User: What surface does this nanobody cover on its target, a MoaD/ThiS family protein from a Candidatus Lokiarchaeota archaeon?

Target: MIMKVEILYFADFKDITGKDREFLELKENTVEGLTSEILSKYNPLKNLIWDEEIKKLKGNISIVINDKLITDKNKGETELIDGDKVAFLLPFAGG

Starting nanobody: QVQLVESGGGLVQAGGSLRLSCAASGFISGNNITWWYRQAPGKEREWVAAINGSGSDTWYADSVKGRFTISRDNAKNTVYLQMNSLKPEDTAVYYCNVLDLLSKDREGVYWGQGTQVTVSA

Folding the sequences together gives this model.
Amino acid sequence: MIMKVEILYFADFKDITGKDREFLELKENTVEGLTSEILSKYNPLKNLIWDEEIKKLKGNISIVINDKLITDKNKGETELIDGDKVAFLLPFAGG
Amino acid sequence: QVQLVESGGGLVQAGGSLRLSCAASGFISGNNITWWYRQAPGKEREWVAAINGSGSDTWYADSVKGRFTISRDNAKNTVYLQMNSLKPEDTAVYYCNVLDLLSKDREGVYWGQGTQVTVSA
């Protein structure tokens, strides 16, 4: 089964990727699986979202799936389903 | 162009209440998420409460559950934060932040300039 999600790029994410959004096929159906895909494609995103010391998403990143905010401490383990829209958000204004 | 203006901050004694407002000008689609964040001096900005575009879902940080209530009036393009049982630890600048999930331009994430809340012992 091929699982596709739509990742939405806002602010600095849009600047780095050069895209507004992207459909991605995932090998692993979790937020961490999505993260692995986009980091392999756009290495500079590591500096924004990834904590190399603990090998997890940074704690200050907000994740929105469809119109729902993910508040779980283990947010990387959150399951994704086909057709989900996902956005990552930083807690700081760009300007 | 979207602008957010927070209001309702001020000085209040511990145990008191304040109601913050975040009024939006410009177009924001109904498919959005609005947050209140706060930042105390010398600390990282942290989220406090969030609400989706319809108001059907709300979320709260553990530190404010049971004391703060987020709501919205879409006819007025305004999101509110009712803060009850305030503690000195709630002292911070409070910011509203909107993500418009249907925005197709480079913007789509908007921040206000903040409103100060000071809770005295």

Advisor: It covers a hydrophobic patch formed by the target's Phe10, Val64, Leu69 and Leu89, bordered by the charged Asp67 and Lys68 and by the tail around Pro91. All three binding loops, the CDRs, take part, along with framework residues. Numbering is sequential along each chain. The structures, and each edit's effect on binding, are computed rather than measured.

User: Call the best design so far the parent, and compare each variant with it. What does Trp59Ile do in CDR2?

Advisor: It gives a predicted loss. The binder's Trp59 lies against the target's Lys68, Leu69 and Thr71 and hydrogen-bonds to the Leu69 backbone. The variant cannot be placed reliably, but isoleucine probably lacks the breadth to cover that loop.

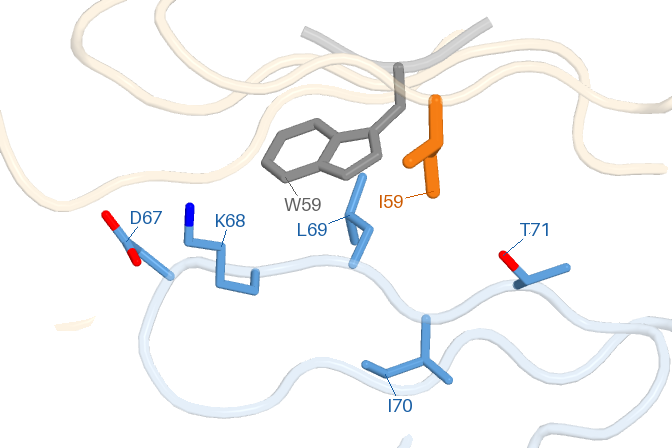
Trp59Ile, with the old side chain gray, the new one orange, and target residues including Lys68, Leu69 and Thr71 blue. Throughout, dashed lines are the polar contacts of just the one model drawn; a bond that most other predictions lack is treated as absent in the text.

User: And Ile33Arg, in CDR1?

Advisor: That variant is predicted to bind far more weakly. The binder's Ile33 rests on the target's Val64, Asp67 and Lys68. No dependable pose emerges with arginine, whose charge may be unwelcome beside the valine and lysine.

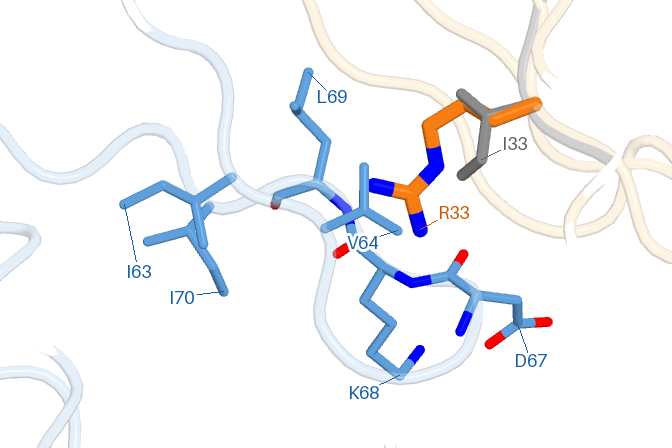
Ile33Arg overlaid on the parent's pose, near target Val64, Asp67 and Lys68.

User: What about Arg106His, in CDR3?

Advisor: It brings a predicted gain and becomes the parent. The binder's Arg106 makes a backbone hydrogen bond to the target's Lys14, whereas histidine only grazes that residue. These contacts do not explain the improvement.

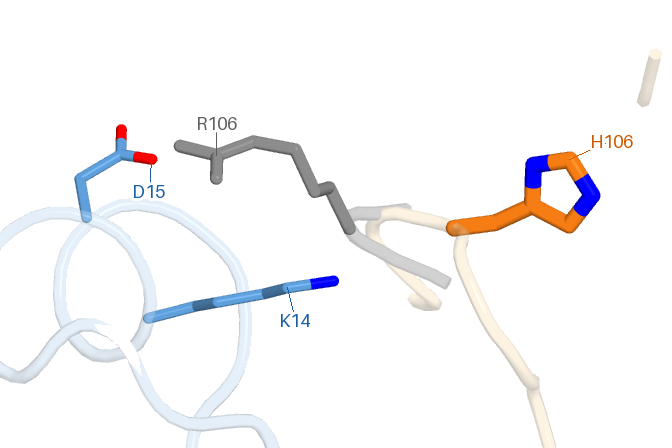
Arg106His beside target Lys14 and Asp15.

User: How does Leu101Ile fare in the same loop?

Advisor: It is predicted to bind more weakly. Leucine touches the target's Asp67, while isoleucine meets Leu8, Val64, Asn66 and Lys85. Elsewhere, the binder's Trp59 leaves target Thr71 and its Trp111 leaves target Phe92, which may outweigh the new packing.

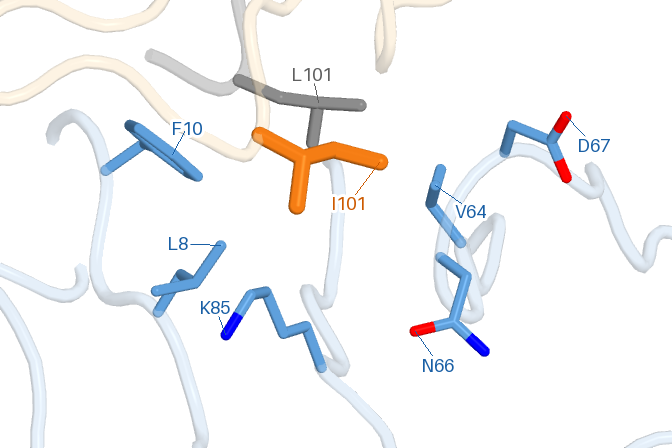
Leu101Ile among target Leu8, Val64, Asn66, Asp67 and Lys85.

User: What happens with Ala50Leu/Leu101Phe?

Advisor: The pair causes a large predicted loss. In the parent, Ala50 of CDR2 brushes the target's Leu69, and the binder's Leu101 meets target Asp67. The variant has no trustworthy pose. Crowding is plausible, since both side chains grow, but neither edit can be singled out.

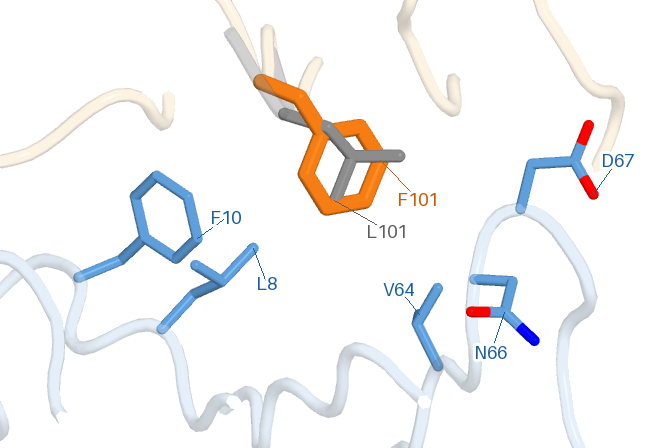
Leu101Phe overlaid on the parent's pose, near target Val64, Asn66 and Asp67.

User: And Ile33Leu?

Advisor: Much weaker binding is predicted. The parent's Ile33 sits against target Val64, and the leucine variant finds no convincing placement. The two side chains are isomers, so shape presumably matters here beyond hydrophobicity.

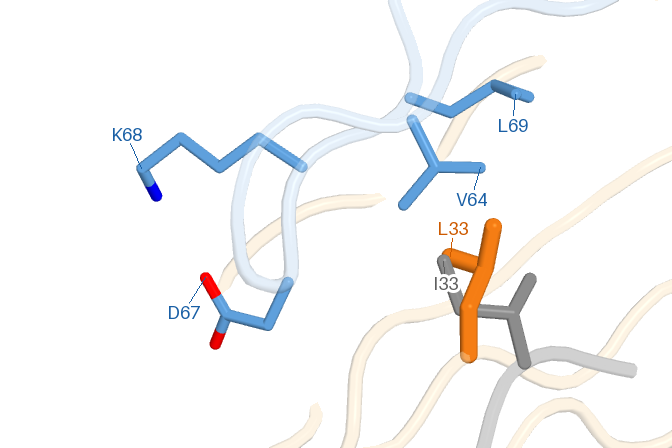
Ile33Leu with target Val64, Asp67, Lys68 and Leu69.

User: What does Ile33Trp do?

Advisor: It too produces a large predicted loss, with an uncertain pose. A rigid indole may be too bulky for the space where isoleucine meets the target's Val64.

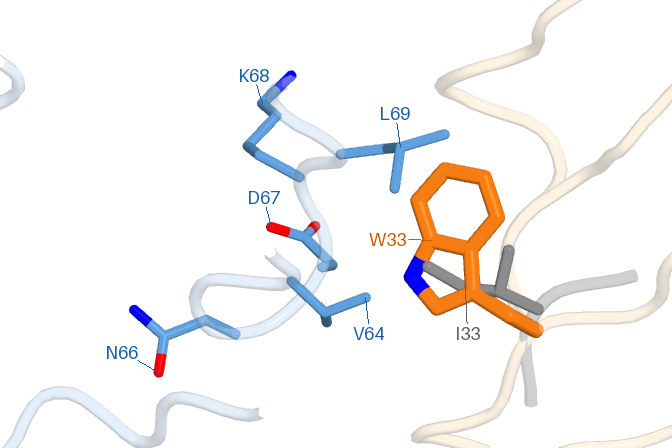
Ile33Trp near target Val64, Asp67 and Leu69.

User: How about Leu102Asp, in CDR3?

Advisor: This variant is predicted to bind more tightly, so the edit joins Arg106His in the parent. Leucine has no consistent partner, but aspartate forms a salt bridge with the target's Lys85. That pairing likely explains the gain, even though the binder's Asp57 now sits near the similarly charged target Asp67.

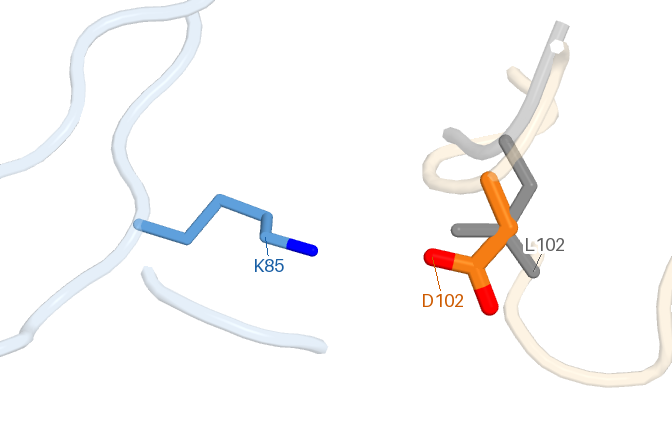
Leu102Asp beside target Lys85.

User: And Leu99Trp, also in CDR3?

Advisor: The predicted loss is large. The binder's Leu99 nestles among the target's Phe10, Val64 and Leu89, in the middle of the hydrophobic patch. Tryptophan probably overfills that space, though its pose is too uncertain to show this.

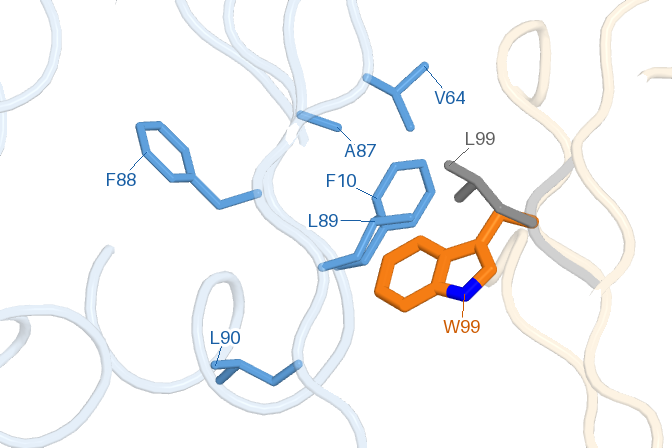
Leu99Trp among target Phe10, Val64 and Leu89.

User: What comes of Trp59Phe/Leu101Phe?

Advisor: It is predicted to bind far more weakly, and no reliable arrangement appears. The parent's Trp59 covers target Lys68, Leu69 and Thr71, and its Leu101 touches target Val64 and Asp67. Phenylalanine lacks tryptophan's hydrogen-bond donor and is bulkier than leucine, so either edit could be responsible.

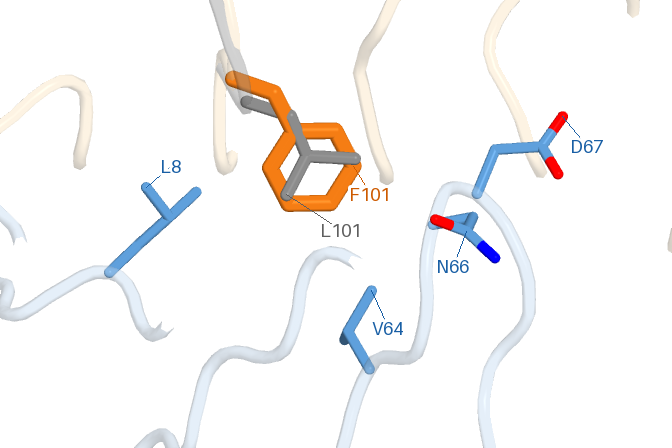
Leu101Phe overlaid on the parent's pose, with target Leu8, Val64, Asn66 and Asp67.

User: What about Asn97Arg, at the base of CDR3?

Advisor: A predicted gain makes this the new parent. Asparagine has no lasting contact, whereas arginine lies along the target's Leu89 and hydrogen-bonds to its Leu90 backbone. A long stem with a polar tip seems to suit this spot. The binder's framework residues Tyr37 and Glu44 also gain hydrogen bonds, to target Ser62 and Asn60 respectively.

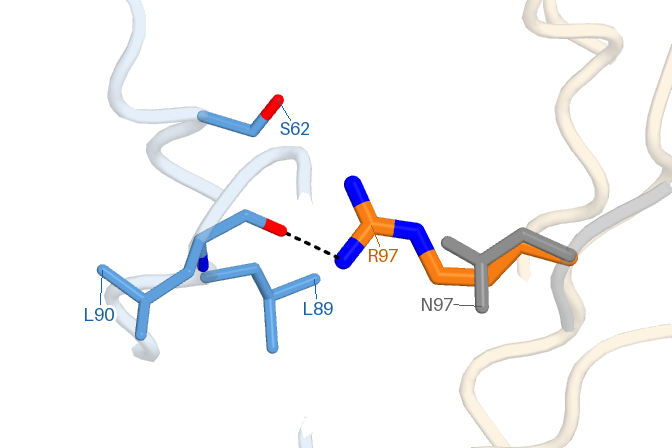
Asn97Arg with target Ser62, Leu89 and Leu90.

User: And Leu99Ile?

Advisor: That brings a large predicted loss. Isoleucine still meets the target's Phe10 and Leu89 but misses Val64. The new framework hydrogen bonds disappear, as does the packing of binder Arg97 against target Leu89. Branching closer to the backbone may disturb how the whole binder sits.

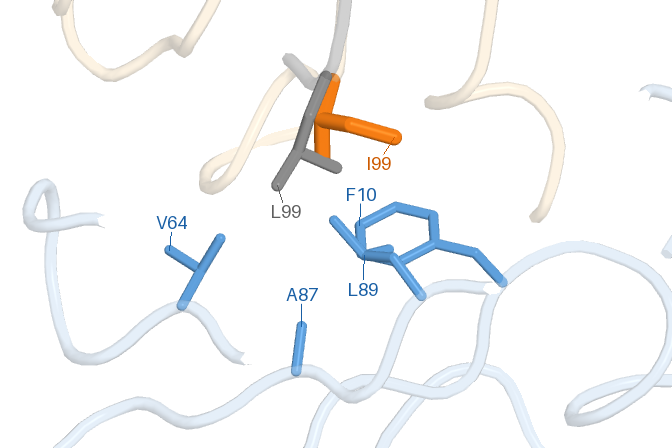
Leu99Ile among target Phe10, Val64 and Leu89.

User: How does Ala50Val compare?

Advisor: It is predicted to bind more weakly. Valine presses on the target's Leu69, which alanine only skims, and binder Asn52 reaches target Asp67. However, the binder's Tyr37, Leu99 and Leu101 lose contact with target Ser62, Leu89 and Val64 respectively, suggesting that the added bulk acts as a wedge.

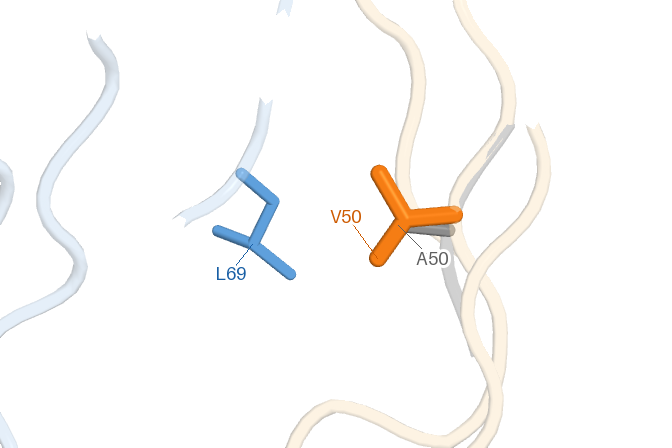
Ala50Val beside target Leu69.

User: What about Ile33Leu/Ala50Gly?

Advisor: A large loss is predicted, with no clear pose. The parent's Ile33 contacts target Val64 and Asp67, while its Ala50 lightly touches target Leu69. Ile33Leu alone fares similarly in an earlier parent, so glycine offers no rescue, and its own effect is unknown.

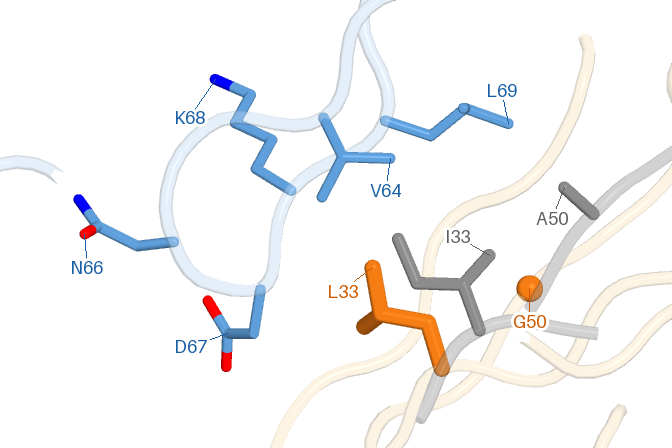
Ile33Leu/Ala50Gly near target Val64, Asp67 and Leu69.

User: And Arg97Asn/His106Arg, which restores two starting residues?

Advisor: The result is a predicted loss. Asparagine gives up arginine's hold on the target's Leu89 and Leu90. In this parent, the binder's His106 both packs against and hydrogen-bonds to target Asp20, while arginine keeps only the backbone bond to target Lys14. Both reversals may contribute.

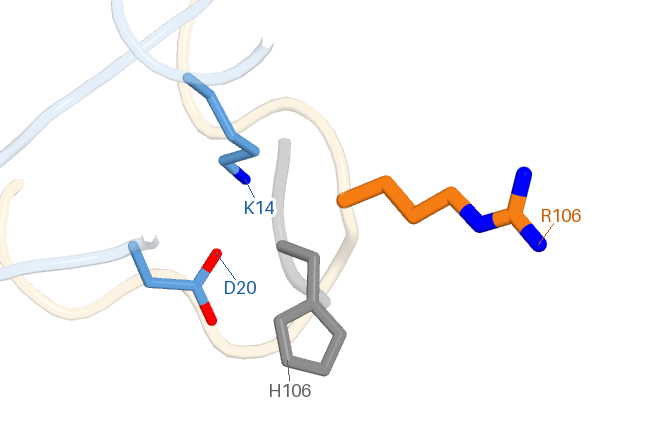
His106Arg with target Lys14 and Asp20.

User: What does Leu101Ser do?

Advisor: The variant is predicted to bind much more weakly. Leucine rests on the target's Val64 and Asp67, but serine makes only glancing contact with Leu8, Asn66 and Lys85. A small polar side chain probably leaves this edge of the patch poorly covered.

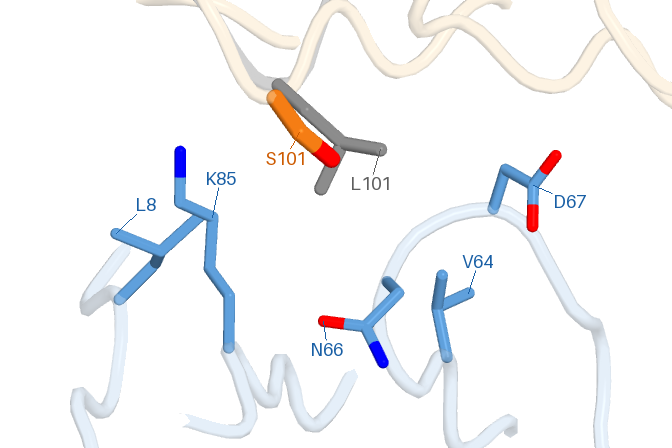
Leu101Ser among target Leu8, Val64, Asn66, Asp67 and Lys85.

User: How about Arg97Val?

Advisor: It gives a predicted loss. Valine keeps contact with the target's Leu89, but its side chain cannot hydrogen-bond to the Leu90 backbone. The binder's Tyr37 and Val109 move onto target Leu89 as its Leu99 moves off. Packing alone apparently does not replace arginine's polar reach.

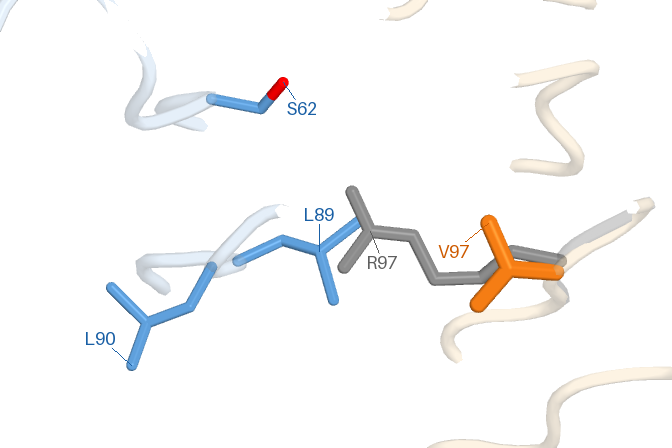
Arg97Val with target Ser62, Leu89 and Leu90.

User: And Asp100Ala, in CDR3?

Advisor: Weaker binding is predicted. Aspartate hardly reaches the target's Phe10, and alanine has no regular partner. Although binder Glu107 gains a salt bridge with target Arg21, binder Leu101 comes away from target Val64 and Asp67. The aspartate may therefore help shape the loop.

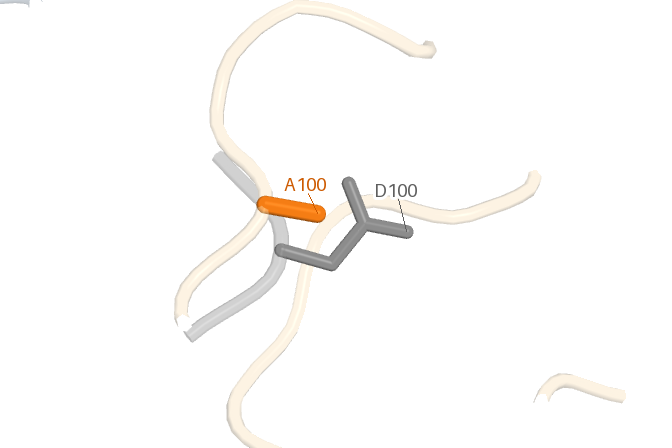
Asp100Ala, with no target residue close enough to draw.

User: What happens with Ile33Met/Leu101Ile?

Advisor: This pair is predicted to bind more tightly, and both edits are kept. Methionine retains isoleucine's contacts with the target's Val64 and Asp67 and adds Lys68 and Leu69, while the binder's Ile101 keeps target Asp67 but loses Val64. Since Leu101Ile alone is a predicted loss in an earlier parent, flexible methionine is a plausible source of the gain. No variant isolates it, though, and the edits may depend on each other.

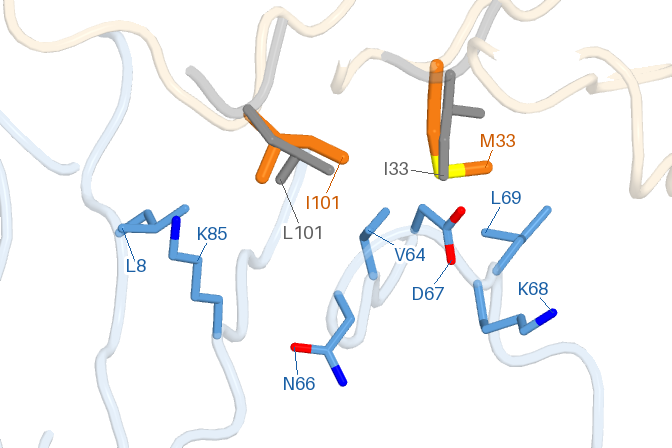
Ile33Met/Leu101Ile with target Val64, Asp67, Lys68 and Leu69.

User: Which design is best overall?

Advisor: The one carrying Ile33Met/Asn97Arg/Leu101Ile/Leu102Asp/Arg106His. It is predicted to bind far more tightly than the starting nanobody, and its interface is modelled with confidence.

Final nanobody: QVQLVESGGGLVQAGGSLRLSCAASGFISGNNMTWWYRQAPGKEREWVAAINGSGSDTWYADSVKGRFTISRDNAKNTVYLQMNSLKPEDTAVYYCRVLDIDSKDHEGVYWGQGTQVTVSA

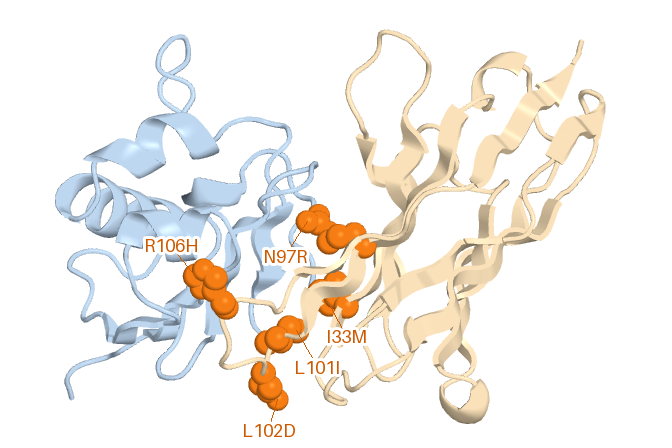
The whole final complex, with the target pale blue, the binder pale orange, and side chains that differ from the start as orange spheres.

User: So what does this target want from a binder?

Advisor: The predictions favor closely fitted hydrophobic side chains at the center. At binder position 99, leucine spans the target's Phe10, Val64 and Leu89, and neither isoleucine nor tryptophan substitutes for it. Position 101 suits a medium aliphatic residue: leucine when position 33 is isoleucine, or isoleucine alongside Met33 in the best design. The binder's aromatic Trp35, Tyr37, Trp47, Trp59 and Trp111 supply further packing, though only Trp59 is probed, and there tryptophan is preferred.

At the rim, they favor polar residues with a partner in reach. The binder's Arg97 bonds to the backbone of the target's tail, its Asp102 pairs with target Lys85, and its His106 meets target Lys14.

They also favor keeping the binder's Ala50 and Asp100, and avoiding arginine, leucine or tryptophan at position 33 and serine at 101. Phenylalanine at 101 is suspect, but appears only in paired edits. Extra local packing, as with valine at 50, is not favored when it costs contacts across the rest of the interface.